Q: What is the target?

A: The nucleoid-associated protein ThvES_00016890 from Epsilonproteobacteria, possibly just one domain of it.

Q: Here is its sequence: MFGKLGDLDLSEFQNAFTEMQKKVKESEAEAEEKLLKAKAGGGMVEATINGKGEFVDISIDESLSDDFDSLKILLIAVVNDALKMAKEEQKKSAMNIVSNSLGGMR

And the starting binder, a nanobody: QVQLQESGGGLVQAGGSLRLSCAVSGIIIPDFDPYWYRQAPGKQRELVAIITTYDNTLYADSAKGRFTISRDNTKNTVYLQMDNLKPEDTAVYYCNAGDDDGGYWGQGTQVTVSS

This is the structural model for those sequences.
């Protein structure tokens, strides 16, 4: 085992690093396609965010059209939850890449 | 079956405090986004406070700095601490718990603030 580490070629290390960078870029592209939905007020406001943290839709129940105070509260609620959802998804994806890389070295 | 029961209302003098409780049965609190609203006679209902699935707390402008929503998942209960109460806070207070597609409603608890 010790001698095998001493036999590692520098270009084999560079190739493995390049392949890991490619896997990271592919994971980021897949995150953009993943959709996450947050709801507040029993679904009166819903927000859809992708795994990169970009909002793609907000749905507002028509009953809020003349209740700006409730609308403001519910919008902030779904935005904050959606951002947390996207952040947790990005964290989960990063942990999977690290875990798979470590398992591959073993 | 989901059931909600509000309690803790009553008569209090202006400047006083009350703590409302909402006991939830039939579901576990982390699986819903509870909120409090209130309705005074002759007025539209008003959303007062919400605590989201991710523990974000938000308040109506009329409640900011005076009201605090919280939950205790071990007791499956949602609370609304109301401090520095004003006569304008007089209303029936309702707890609601929504999951993905709907809410469950309590019967309400009366809060009366005298000057």
């Amino acid at each position: 085992m010790f001698g095998k580490l001493g036999d590692l070629d520098l270009s084999e290390f560079q190739n493995a690093f390049t392949e890991m960078q490619k896997k990271v870029k592919e994971s980021e592209a897949e995150a953009e396609e993943k959709l996450l939905k947050a709801k507040a007020g029993g679904g009166m406001v819903e927000a859809t965010i992708n795994g990169k943290g970009e909002f793609v839709d907000i749905s507002i129940d028509e009953s809020l059209s003349d209740d700006f105070d409730s609308l403001k509260i519910l919008l902030i609620a779904v935005v904050n939850d959606a951002l947390k959802m996207a952040k947790e998804e990005q964290k989960k994806s990063a942990m999977n890449i690290v875990s798979n890389s470590l398992g591959g070295m073993r | 079956q989901v059931q909600l029961q509000e309690s803790g209302g009553g008569l209090v003098q202006a400047g006083g405090s009350l703590r409302l409780s909402c006991a939830v049965s039939g579901i576990i609190i982390p699986d819903f986004d509870p909120y409090w609203y209130r309705q005074a006679p002759g007025k539209q209902r008003e959303l007062v406070a919400i605590i989201t699935t991710y523990d974000n707390t938000l308040y109506a402008d009329s409640a900011k700095g005076r009201f605090t929503i919280s939950r205790d998942n071990t007791k499956n209960t949602v609370y609304l601490q109301m401090d520095n109460l004003k006569p304008e806070d007089t209303a029936v207070y309702y707890c609601n718990a929504g999951d993905d597609d709907g809410g469950y409603w309590g019967q309400g608890t009366q809060v009366t603030v005298s000057s």

Where is the site?

A: On the target's helical stretch from S70 to M85, plus strand residues K39 and A40 and loop residues G41 and G42. Numbering runs sequentially along each chain, not by an antibody scheme. Every structure here is modelled, and every binding effect is a prediction.

Q: The first trial is L58V, in the binder's CDR2, where L58 rests against target I73, I76 and A77. Would it outcompete the starting design?

A: Plausibly yes, and it becomes the running best. V58 keeps all three contacts, and binder D61 gains a salt bridge to target K72. The shorter side chain may seat better on this hydrophobic patch.

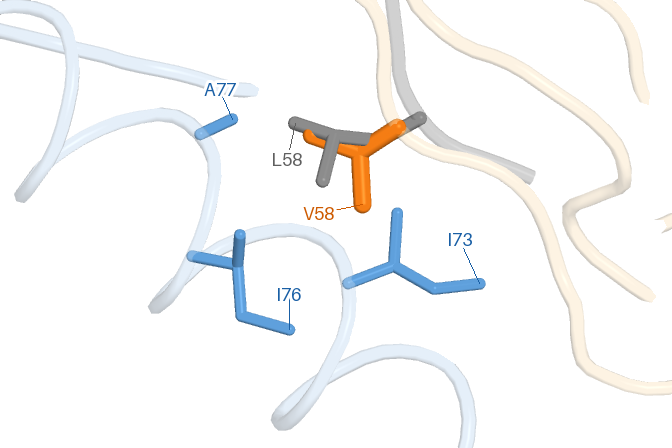
L58V beside target I73, I76 and A77, with the old side chain gray, the new one orange and target residues blue. Dashes in these pictures mark polar contacts in a single prediction; the text goes by what most predictions agree on, which may be fewer bonds.

Q: In CDR3, D100 has no steady target contact. Should D100E be avoided?

A: Not necessarily; it is predicted to be neutral, so it is not kept. The longer glutamate reaches a salt bridge with target K39, apparently to little benefit.

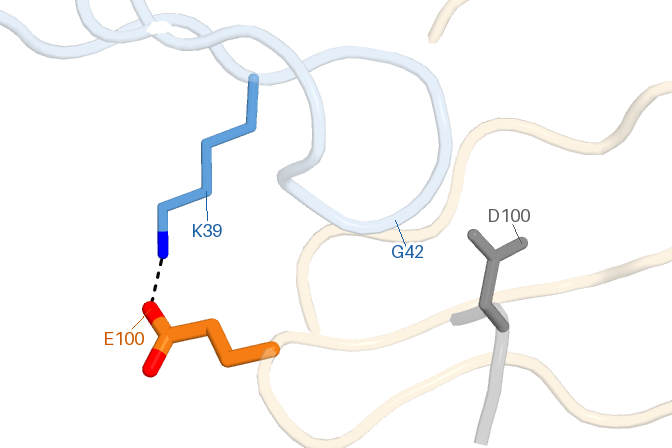
D100E near target K39 and G42, with the old binder laid onto the new pose.

Q: Binder D33 touches target A40 and hydrogen-bonds to G41's backbone, Y35 lies against G41, and D99 grazes G42. I only have budget for improvements. Does D33R+Y35L+D99Q qualify?

A: It doesn't; predicted binding goes down. R33 meets target K39 instead, L35 hardly reaches G41, and Q99 still grazes G42. A weaker hold on the glycine loop may be responsible.

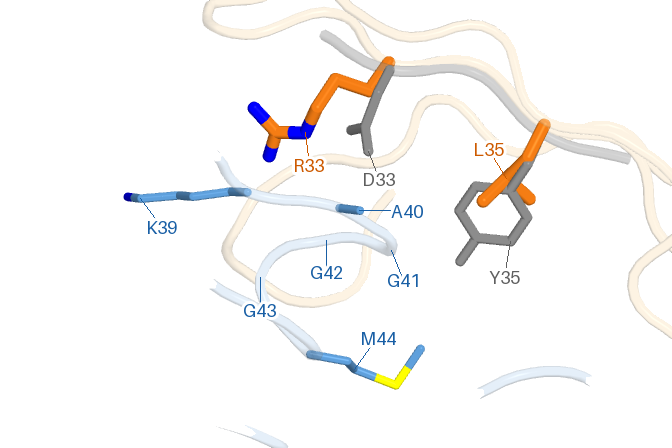
D33R+Y35L beside target K39, A40, G41 and G42.

Q: Binder N56 touches target N80 and hydrogen-bonds to D81, D33 holds A40 and G41, and D100 is free. How does D33G+N56T+D100E affect the bound state?

A: The modelled bound state is stabilised, giving a new running best. The pose shifts: T56 hydrogen-bonds to target D81 and K84, while G33 and E100 make no steady contact. Binder Y35 gains a hydrogen bond to G41's backbone, F32 meets G42 and I50 meets I73, though T52 leaves A77. The added hydrogen bonds may help, but no single replacement can be credited.

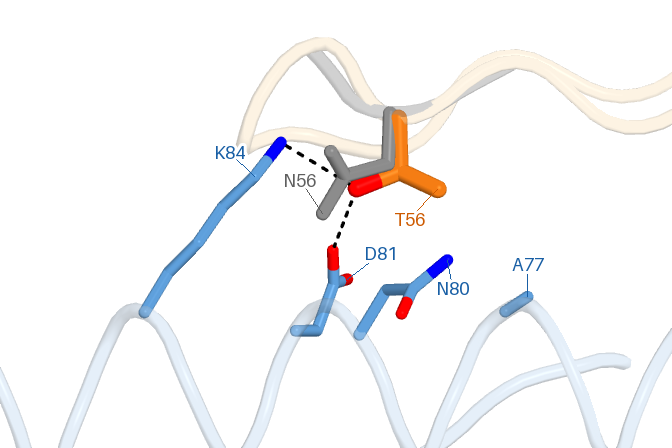
N56T beside target N80, D81 and K84.

Q: Binder Y35 holds target G41, D55 brushes K84, and T56 bonds to D81 and K84. Does Y35V+D55W+T56K disrupt association?

A: Yes, severely in the prediction, with no reliable pose. It removes two hydrogen-bonding side chains, and the new lysine may repel target K84.

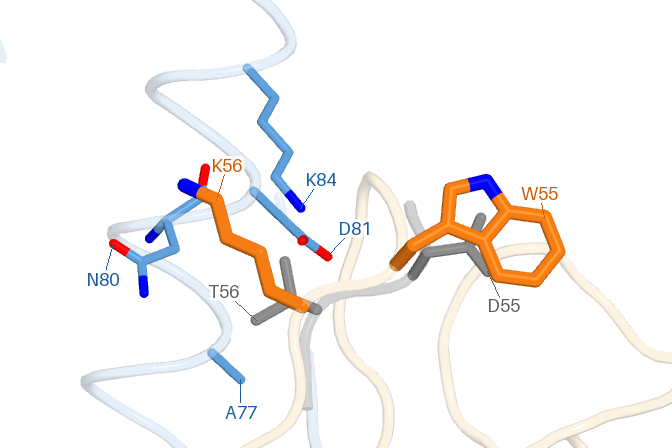
T56K+D55W laid onto the earlier pose, near target N80, D81 and K84.

Q: Binder F32 touches target G42, Y35 holds G41, and I50 touches I73 and A77. How would binding shift with F32L+Y35F+I50V?

A: It would likely weaken. In a shifted pose, L32 makes a backbone hydrogen bond with G42, but F35 keeps only its packing on G41, V50 loses A77, and binder D61 loses its salt bridge. The missing tyrosine hydroxyl could be part of the cost.

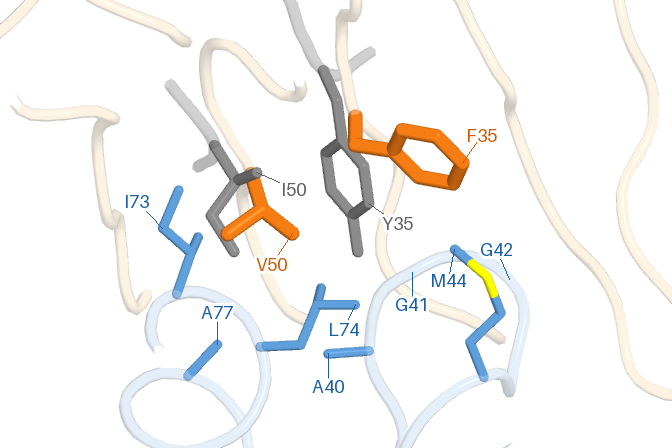
I50V+Y35F near target G41, I73 and A77.

Q: Binder G33 is free, Y54 touches target D81 and M85 with a backbone bond to K84, and V58 covers I73, I76 and A77. Would G33D+Y54L+V58A outcompete the running best?

A: No, plausibly it would lose. D33 bonds to G41's backbone and L54 keeps the tyrosine's contacts, but A58 loses A77, and binder F32 and I50 each lose a contact. Alanine may be too small for the patch.

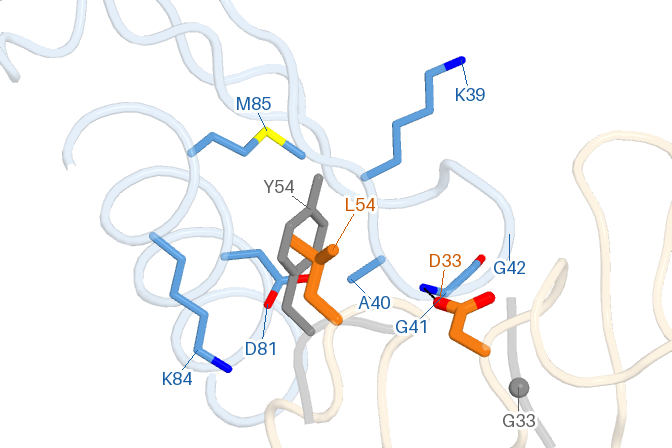
Y54L+G33D near target G41, D81, K84 and M85.

Q: Binder P34, like G33, has no steady contact, and Y54 still sits by target D81, K84 and M85. Should G33D+P34L+Y54L be avoided?

A: No, it boosts predicted binding and becomes the running best. L54 adds packing against K84, D33 skims K39 and A40, and L34 makes no steady contact. The same F32 and I50 contacts go as in the previous trial. The opposite outcome suggests that keeping V58, replacing the rigid proline, or both, matters.

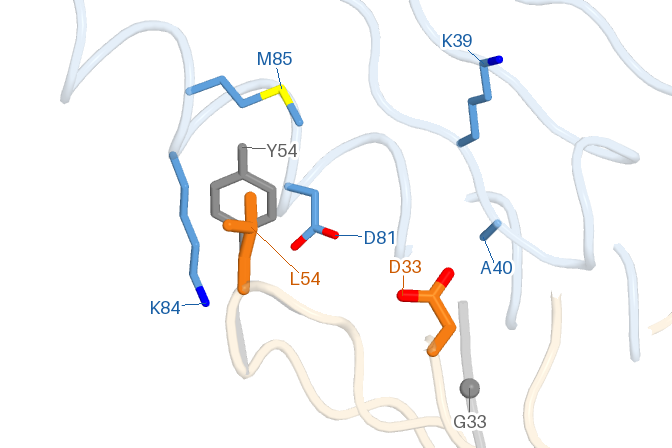
Y54L+G33D near target K39, A40, D81, K84 and M85.

Q: Binder T57 and G103 are off the interface, and D99 grazes target G42. Does T57A+D99T+G103N earn a place in my budget?

A: It doesn't; predicted binding is flat. Contacts at those positions are unchanged, and binder E100 gains a salt bridge to target K39, again without evident benefit.

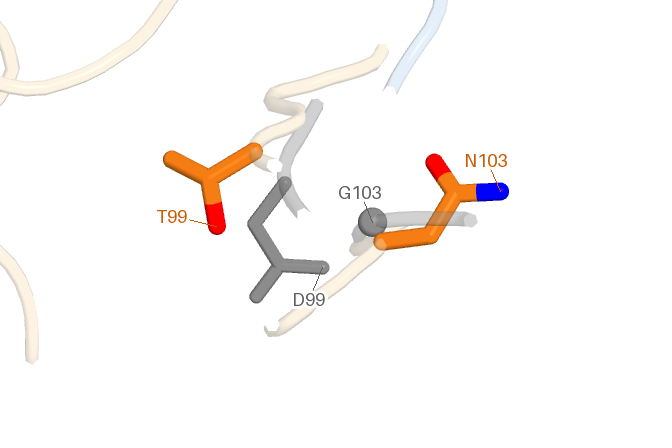
D99T+G103N, with no target residue close enough to draw.

Q: Binder Y35 holds target G41, L54 lies against D81, K84 and M85, and D99 grazes G42. What does Y35S+L54V+D99Q do to the bound state?

A: It is predicted to be destabilised. S35 loses G41, V54 keeps only D81, Q99 changes little, and binder I50 leaves A77. Serine and valine seem too short, and new loop contacts from binder D33 do not compensate.

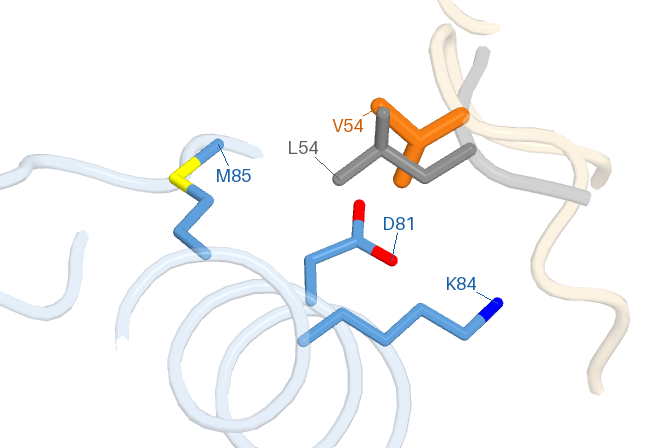
L54V beside target D81, K84 and M85.

Q: Does D99T alone, at that glancing contact with target G42, disrupt association?

A: No, modelled association is unaffected, and the running best stands. Threonine grazes G42 just as aspartate does, so the charge seems dispensable.

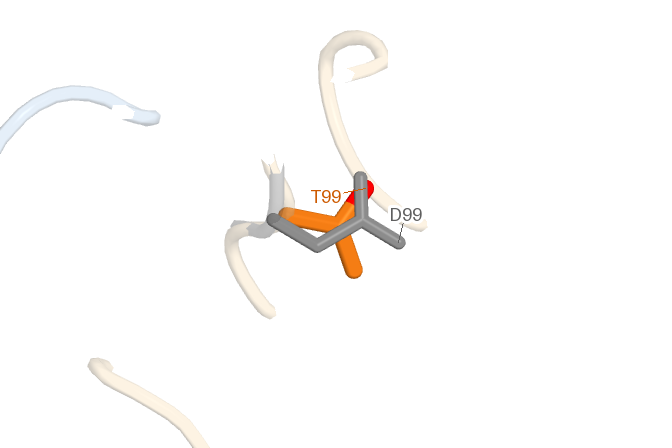
D99T, with no target residue within drawing range.

Q: Take binder Y35 on target G41, L54 on D81, K84 and M85, and D99 near G42 again. How would binding shift with Y35D+L54M+D99E?

A: It would likely weaken. M54 preserves leucine's contacts and E99 still grazes G42, but D35 loses G41 and binder I50 leaves A77. That points towards the lost tyrosine, without isolating it.

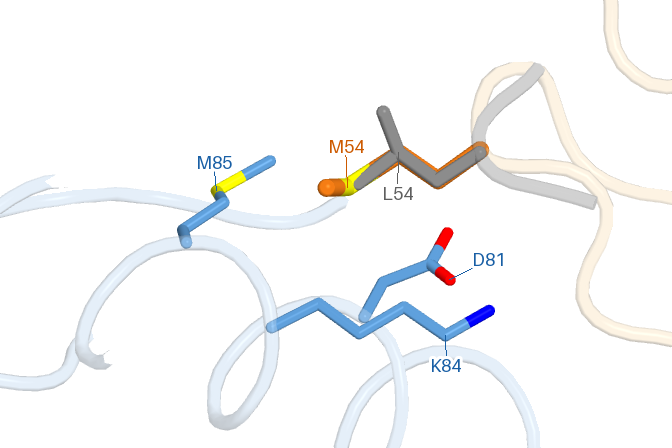
L54M beside target D81, K84 and M85.

Q: Binder T57 has no steady target contact. Would T57A outcompete the running best?

A: Plausibly not; they look evenly matched. Alanine makes no contact either, which probably explains the tie.

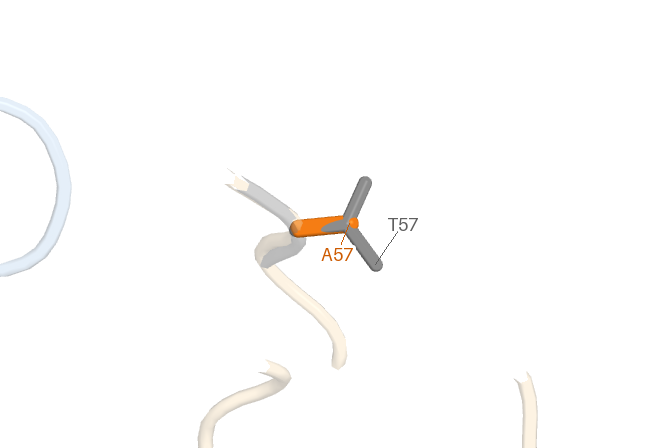
T57A, with no target residue near enough to show.

Q: Binder I28 and G103 are off the interface, and D99 brushes target G42. Should I28L+D99T+G103N be avoided?

A: Not necessarily; it is neutral in the prediction and is not kept. These positions stay peripheral, and binder E100 pairs with target K39 once more.

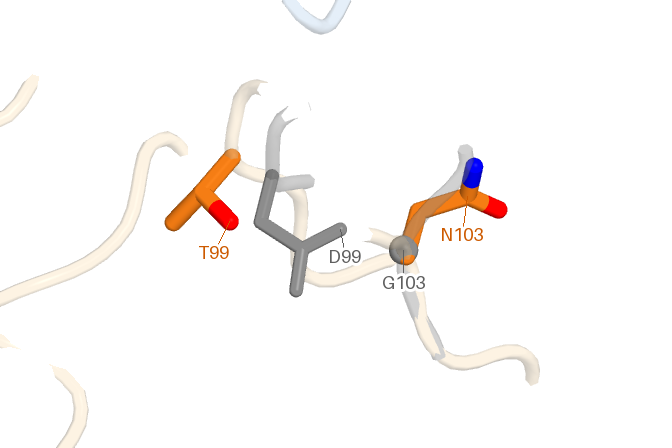
D99T+G103N, with no target residue in range.

Q: Binder Y35 holds target G41, T52 touches and hydrogen-bonds to D81, and V58 covers I73, I76 and A77. Does Y35S+T52Y+V58I qualify as an improvement?

A: It doesn't; predicted binding falls steeply, and no dependable pose emerges. Larger side chains may crowd the helix while serine gives up the loop.

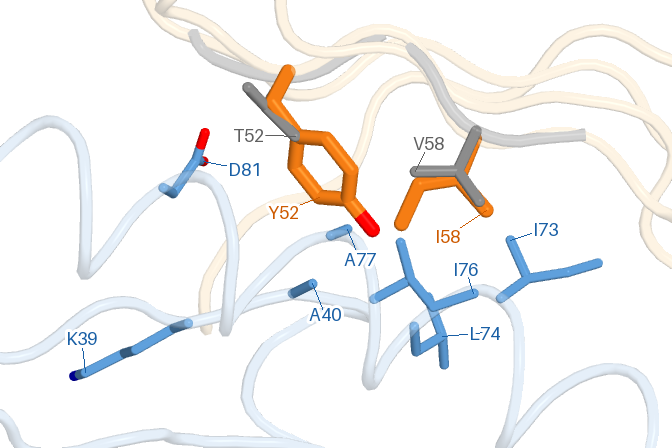
T52Y+V58I laid onto the earlier pose, near target I73, I76, A77 and D81.

Q: Binder I50 touches target A77, with Y35 on G41 and T52 on D81. How does Y35N+I50F+T52S affect the bound state?

A: The modelled bound state is strongly destabilised. N35 loses G41, S52 keeps only the hydrogen bond to D81, and F50 touches A40 and A77. Binder L47 leaves target L74, perhaps because the bulky ring props the surfaces apart.

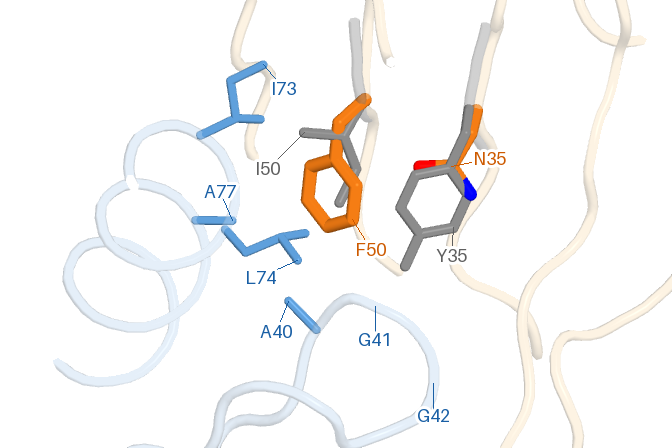
I50F+Y35N near target A40, G41, L74 and A77.

Q: Binder T56 bonds to target D81 and K84, Y59 brushes I73, and D99 grazes G42. Does T56K+Y59R+D99T disrupt association?

A: Yes, predicted association is badly disrupted, leaving no trustworthy pose. D99T is neutral alone, so suspicion falls on the two positive side chains, near a helix bearing K72 and K84.

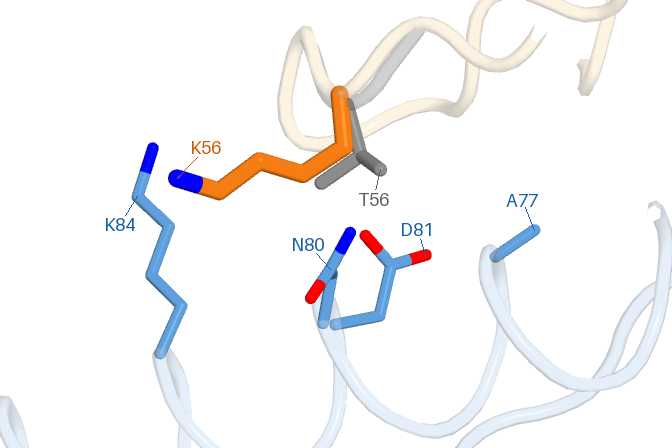
T56K near target N80, D81 and K84.

Q: Which design is best overall?

A: The running best from the eighth trial: QVQLQESGGGLVQAGGSLRLSCAVSGIIIPDFDLYWYRQAPGKQRELVAIITTLDTTVYADSAKGRFTISRDNTKNTVYLQMDNLKPEDTAVYYCNAGDEDGGYWGQGTQVTVSS

It carries P34L+Y54L+N56T+L58V+D100E, with D33 restored. Its predicted binding is far better than the start's, and its modelled interface is confident.

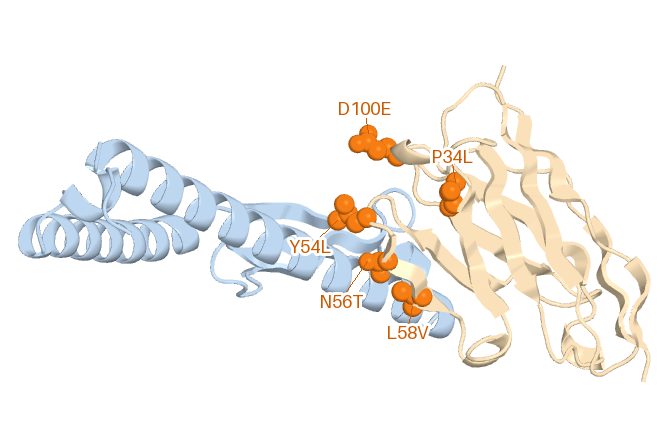
The final complex, target pale blue and binder pale orange, with side chains that differ from the start as orange spheres.

Q: What does this target want from a binder?

A: The predictions favor aliphatic side chains along its helix: binder L47 on target I73 and L74, I50 on A77, V58 on I73, I76 and A77, and L54 on D81, K84 and M85. They favor small hydrogen-bonding residues, T52 and T56, facing target D81, with T56 also reaching K84. Binder D61 pairs with target K72, although binder K64 puts a like charge nearby. Tyrosine suits binder position 35, packing on target G41 and bonding to its backbone; every variant replacing it fares worse, though none does so alone.

The predictions caution against lysine at binder position 56, aromatic bulk at 50 or 52, and shrinking L54 or V58, all seen only in combinations. Replacing binder T57 or D99, or bridging to target K39, offers little predicted gain.